User: A lone histidine sits on a strand in this site on a MaoC family dehydratase N-terminal domain-containing protein from Sphingomonadales. What suits the surface around it?

Target: MSEADRLDSYIGHRFVPVTAMVEAGRLRFFHKAIGETNPALTKPDEQGRLPIPPTYLFCLEMLDAENPFAFTEELGVPIETILHAEQSFTYRHPVKSGDRLDFLARLENVAHKKGGALTFLTQRVDVTNQNGVEVAEIERTLVIRNGA

Starting minibinder: MRKYDDLSPEEREELEKNRKEFVDYVIPILEPYLKSKGYSEEVIERAQENYRENILSMIRPSRDGDYVEEGGEKTVHFPFADVLE

The two are predicted to dock like this:
């Protein structure tokens, strides 16, 4: 079985879930790192809760994973061949400090390009909160550089 | 949201210091795992650099066009142009 056929067989695969807490202290650290000064994001709301900046879910998912390389191991792909091409976040409900989030990723597509030199993986992540509400959806594109 | 080009040299320096502090907090948390898997030094260094670049791409001032709102949904898209040769 070719490597391309092997990876295609993973379309529909559900990755190990990640559970994370949106912690105010870490969130404030992230605000400093991105230079965020907008009071709508840096000041607590009426309930004392901080909203997240849009890219925070990327860091949260990665930092709270027990194994941040789990997806490469699940797919049997060498970690050094993976590049992150793009990521989009679609928010359906507010996310604020104090929320508990579950990240449920699946492999949605595999595309082989440049005569097999590049393999594009599309991951789709459903993000749900402590009340079972789907608050966000993430689409992540990763590229495998074959023969590197 | 302030654009990076509107920052003074001192503000840019402080931002870069804060970004570095955040990344320096993150990367060492993950390094023991990489070493435990038995990868070569070269593979570990490559993976750490890719990982650092992924984090850095998400830790930046927001720009116009990062946010798209359609039909009551807000979408943010962050391309990493260097991977799309």

Reply: That histidine, target H84, meets the binder's second helix and its tail, which runs along the strand. Both binder helices cover nearby hydrophobic residues. All structures and outcomes here are computed, not measured in a lab. Each step modifies the parent sequence, the best design so far, and only favored substitutions carry forward.

User: Binder A47 touches target I79, and F78 touches target T55. What does A47S/F78H do?

Reply: The calculation is indifferent. Serine only grazes I79, while histidine keeps the T55 contact and a backbone hydrogen bond to target Q87.

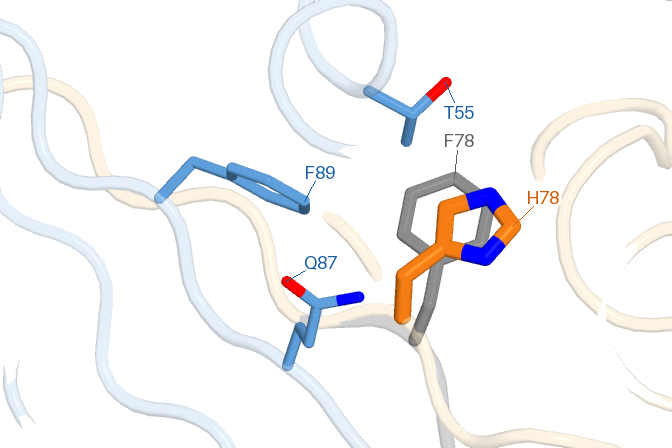
F78H beside target T55, Q87 and F89, with the old side chain gray, the new one orange and target residues blue. These views use one predicted model apiece and draw its polar contacts as dashes; the description keeps to bonds found in a majority of the models.

User: And T75M, where threonine hydrogen-bonds to target T90?

Reply: It comes out about even. Methionine rests against T90 without that bond, which therefore seems dispensable.

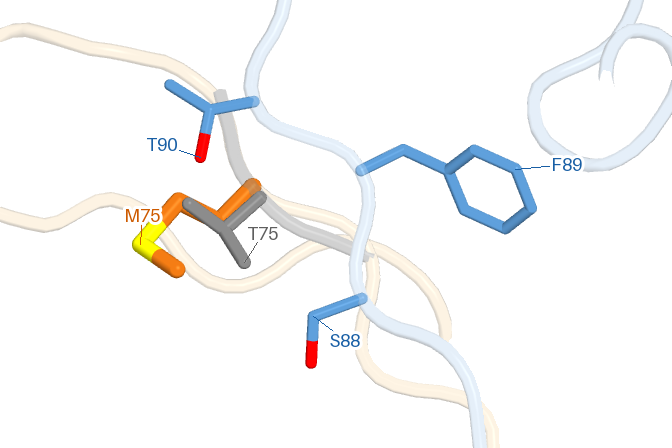
T75M beside target S88, F89 and T90.

User: What about E21H/E85L? Binder E21 touches target F29, and E85 has no steady partner.

Reply: Little changes. Histidine keeps F29 and leucine reaches target L83, but binder N18 leaves target K32, perhaps offsetting the gain.

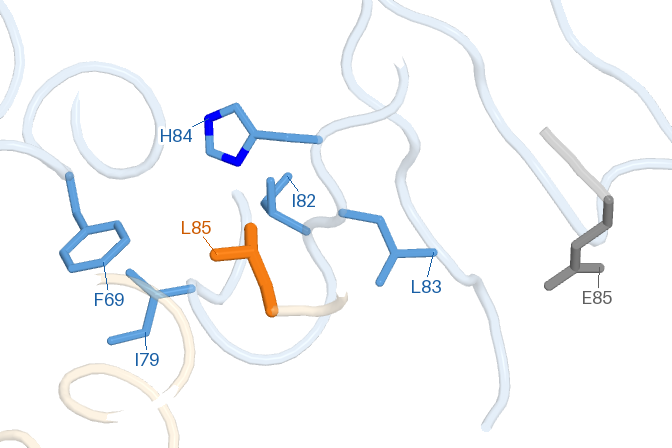
E85L near target I82, L83 and H84, with the old binder overlaid on the new pose.

User: Binder K37 forms a salt bridge with target E73, and F80 lies against target H84 and A85. How does K37H/F80I fare?

Reply: It is neither favored nor disfavored. The bridge goes, while isoleucine keeps both contacts and the backbone bond to A85, suggesting a ring is optional there.

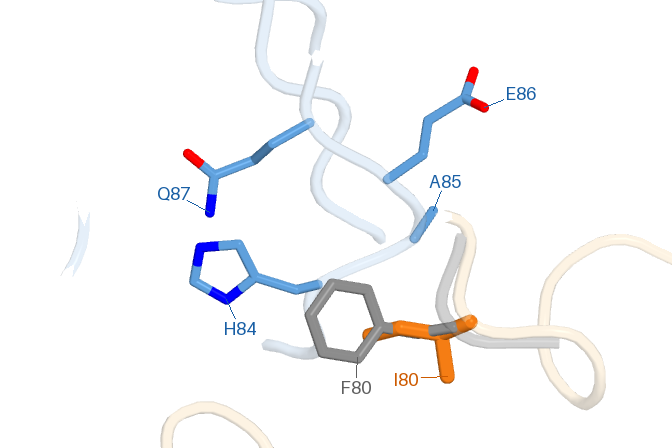
F80I along target H84, A85, E86 and Q87.

User: And K74Q, where the backbone pairs with target Y91?

Reply: The result is level. Glutamine makes the same backbone bond, which probably explains the tolerance.

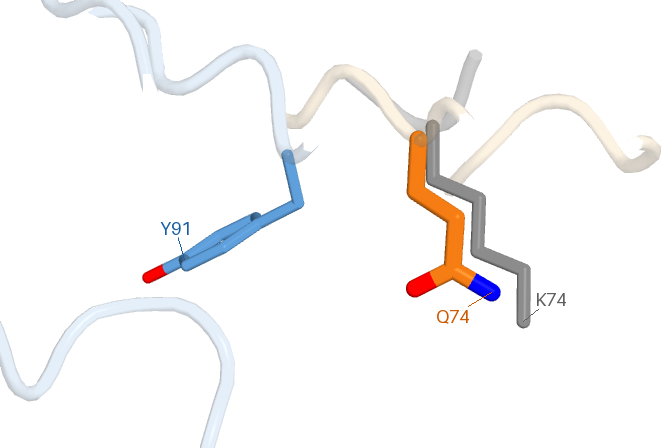
K74Q beside target Y91.

User: What of K37E/E85F, at the bridging lysine and the unpartnered terminus?

Reply: The calculation has no preference. Glutamate faces a like charge in target E73, and phenylalanine meets target I79 and E80 as the second helix loses contact with them. Gains and losses may cancel.

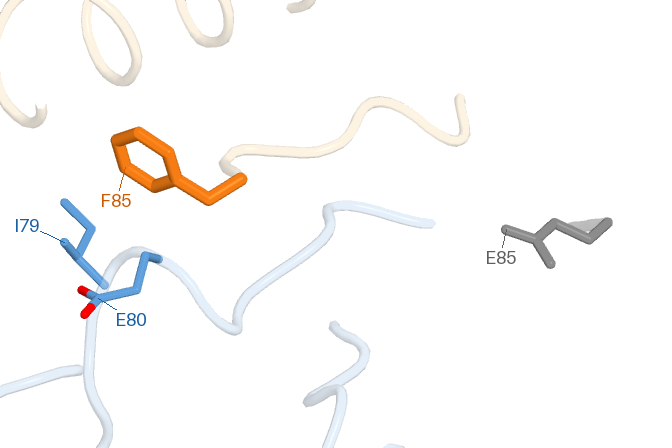
E85F near target I79 and E80, with the old binder overlaid on the new pose.

User: Binder N18 touches target K32, and F22 nestles among target F29, F30 and A33. What does N18E/F22Y do?

Reply: It roughly ties with the parent sequence. Both new residues keep the same partners.

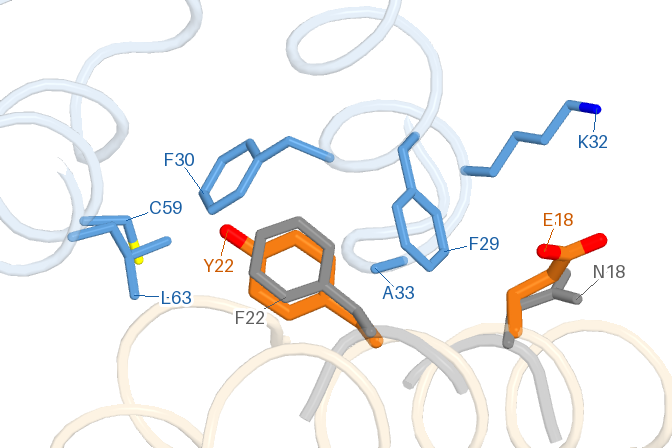
N18E/F22Y near target F29, F30, K32 and A33.

User: And Y51F/F78L? Binder Y51 contacts target M62 and F69, and F78 contacts target T55.

Reply: This step is neutral. Position 51 loses F69 while leucine adds target F89, possibly an even trade.

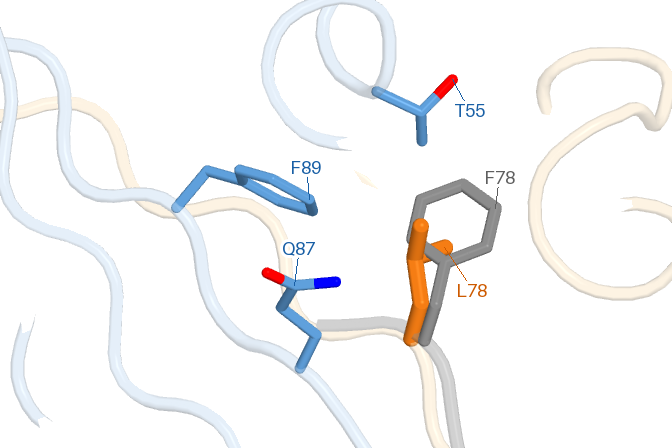
F78L beside target T55, Q87 and F89.

User: Binder R19 leans on target A33, as F22 does. What about R19S/F22Y?

Reply: The pair is favored by the calculation and enters the parent sequence. Serine only brushes A33, while tyrosine keeps the ring's contacts and adds target C59. Since F22Y is neutral alongside N18E, the gain may come from shortening residue 19 or from the combination.

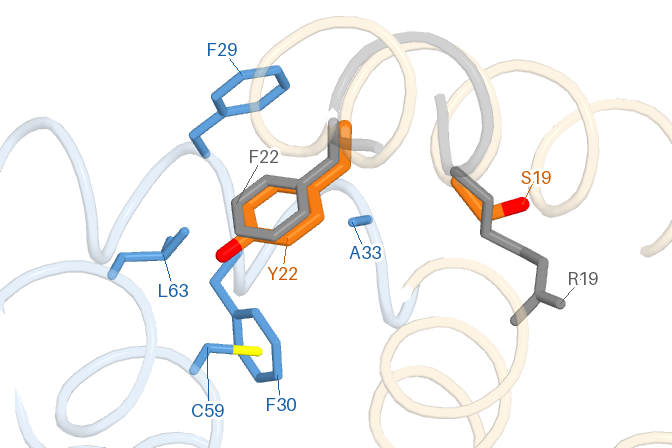
R19S/F22Y near target F29, F30, A33 and C59.

User: Binder Y22 now touches target F29, F30, A33 and C59. What happens with Y22I?

Reply: The calculation strongly disfavors it. No reliable pose emerges, so new contacts are unknown. A shorter, branched side chain probably cannot replace a ring against the two phenylalanines.

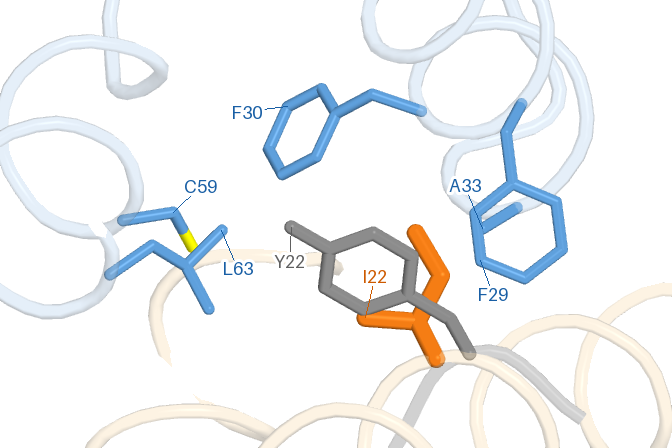
Y22I near target F29, F30, A33 and C59.

User: And S62Y, where serine has no steady partner?

Reply: It is favored by the calculation and carried forward. Tyrosine reaches target F30, I34, P53, P54 and T55, hydrogen-bonding to both the backbone and side chain of T55. It likely fills vacant nonpolar space while satisfying its hydroxyl. The tail's contacts also shift.

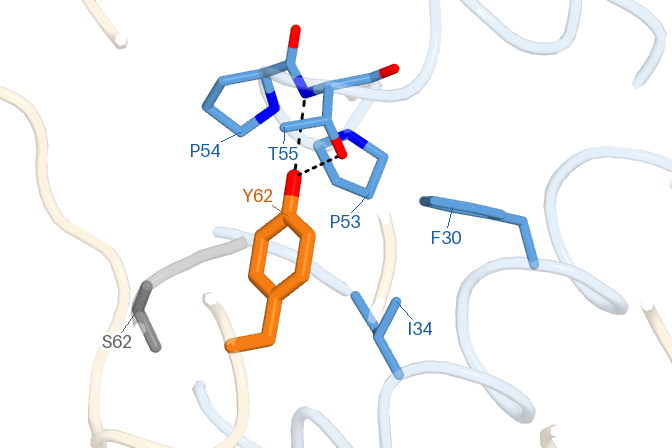
S62Y among target F30, I34, P53, P54 and T55.

User: Binder V76 now pairs its backbone with target Q87, and E85 remains free. How does V76T/E85S fare?

Reply: The calculation disfavors it. Threonine scarcely reaches Q87, serine grazes target K114, and binder G72 loses its backbone bond to target Y91. Looser strand pairing may be responsible, though neither substitution is isolated.

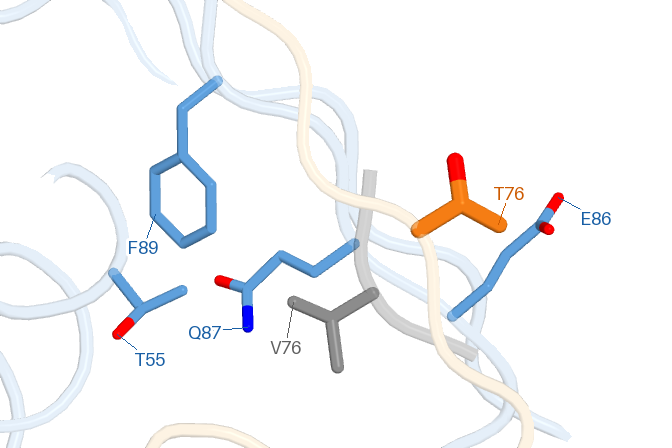
V76T near target T55, E86, Q87 and F89.

User: What about Y25W, where tyrosine rests on target F29?

Reply: It makes no appreciable difference. Tryptophan adds target R26 and L63, so extra contact alone seems insufficient.

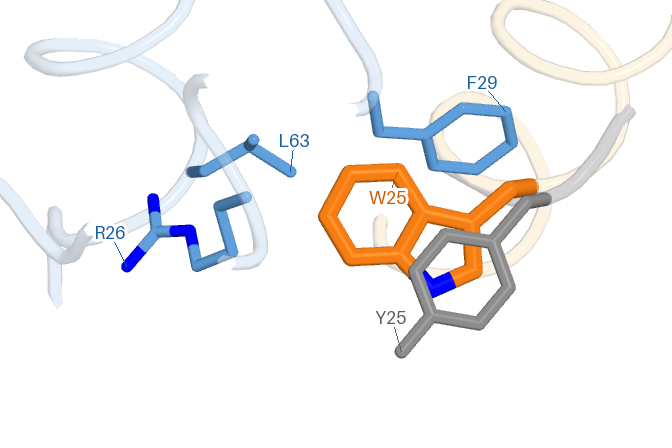
Y25W beside target R26, F29 and L63.

User: Binder M1 touches target E36, and L15 skims target K32 through G35. And M1L/L15I?

Reply: This step is disfavored by the calculation. Residue 1 bonds to E36 through its backbone, and isoleucine meets G35. Elsewhere, binder I55 loses target F58 and binder G72 loses target Y91, but other contacts form, leaving the cause unclear.

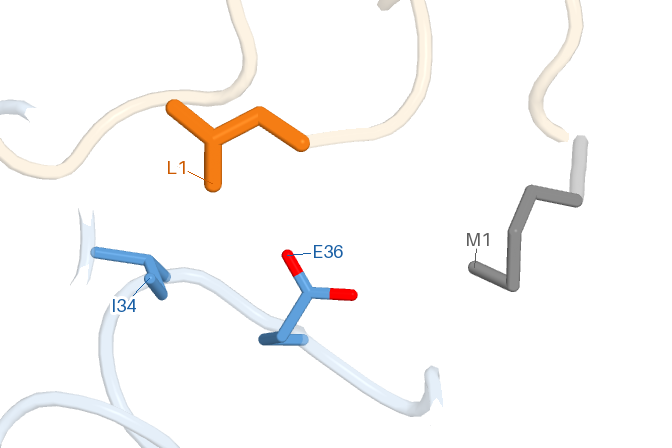
M1L near target I34 and E36, with the old binder overlaid on the new pose.

User: What of Y22D/A47M? Binder Y22 sits against target F29, F30 and A33, while A47 just reaches target I79.

Reply: It is heavily disfavored, and the binder cannot be placed reliably. Aspartate in a hydrophobic patch is the likely culprit, given that Y22I also removes the ring, though A47M may contribute.

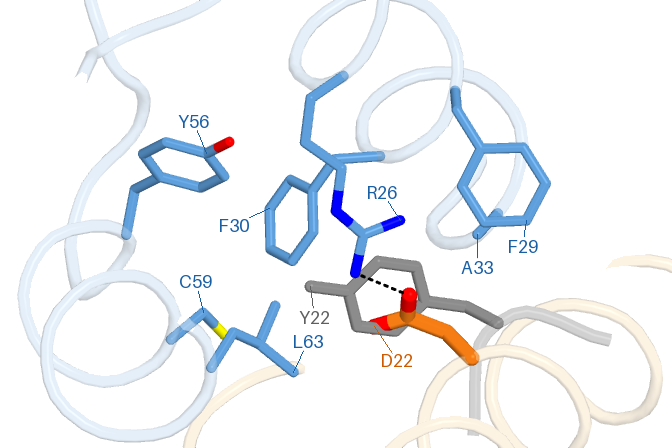
Y22D near target F29, F30, A33 and C59.

User: And A47V/H77K, changing that alanine and a histidine that hydrogen-bonds to target E86?

Reply: The calculation favors the pair, and both join the parent sequence. Valine contacts target F69 and I79, while lysine trades E86 for target S88. Better hydrophobic filling is plausible, as is attraction between lysine and nearby acidic residues, but their effects cannot be separated.

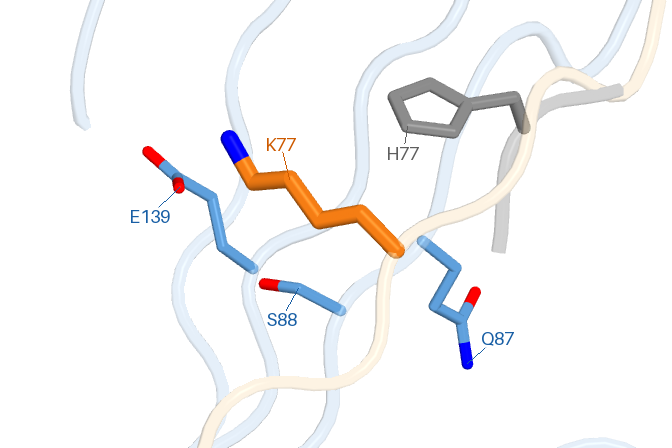
H77K near target Q87, S88 and E139, with the old binder overlaid on the new pose.

User: Binder N18 touches target K32, and M58 lies among target T55, F58 and F89. What does N18E/M58A do?

Reply: It is disfavored by a wide margin. Glutamate keeps K32, but alanine retains only the backbone bond to T55. Since N18E is tolerated alongside F22Y, the cavity left by methionine is the likelier cause.

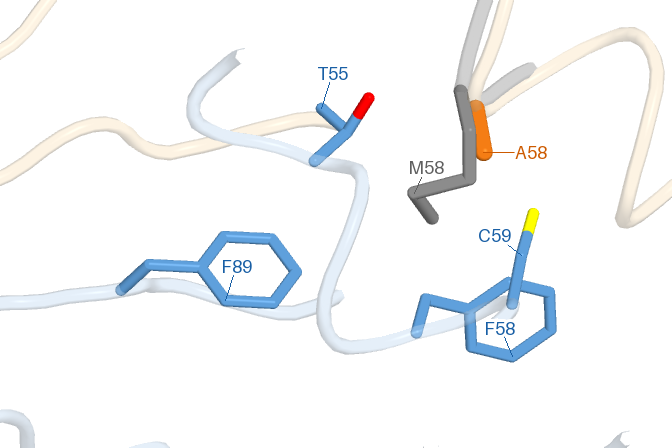
M58A among target T55, F58, C59 and F89.

User: Which design is best overall?

Reply: The one carrying R19S/F22Y/A47V/S62Y/H77K, which the calculation strongly favors over the start: MRKYDDLSPEEREELEKNSKEYVDYVIPILEPYLKSKGYSEEVIERVQENYRENILSMIRPYRDGDYVEEGGEKTVKFPFADVLE

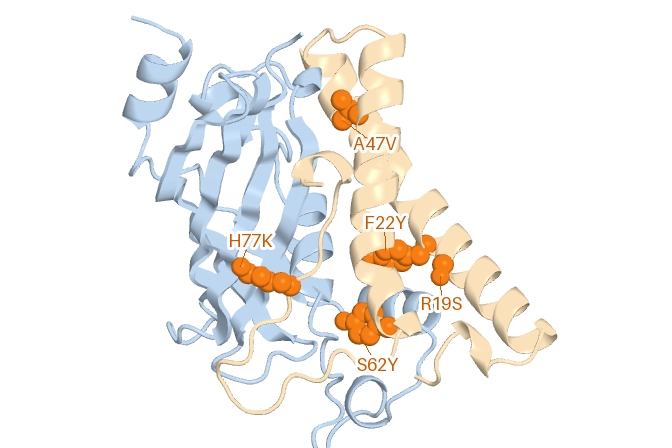
The whole final complex, with the target pale blue, the binder pale orange and substituted side chains as orange spheres.

User: What does this target want from a binder?

Reply: The predictions favor an aromatic ring at binder position 22 against target F29 and F30, a long hydrophobic side chain at 58 against target F58 and F89, and tyrosine at 62 bonding to target T55. They also favor serine at 19 together with tyrosine at 22, and valine at 47 together with lysine at 77.

In the best model, the backbone of binder residues 73, 76 and 80 pairs with the target strand running from H84 to Y91. Several tail side chains can vary, and the salt bridge from binder K37 appears optional. The predictions argue against removing the ring at 22 and, on the evidence of paired substitutions, against shrinking 58, loosening the tail's pairing or introducing M1L/L15I.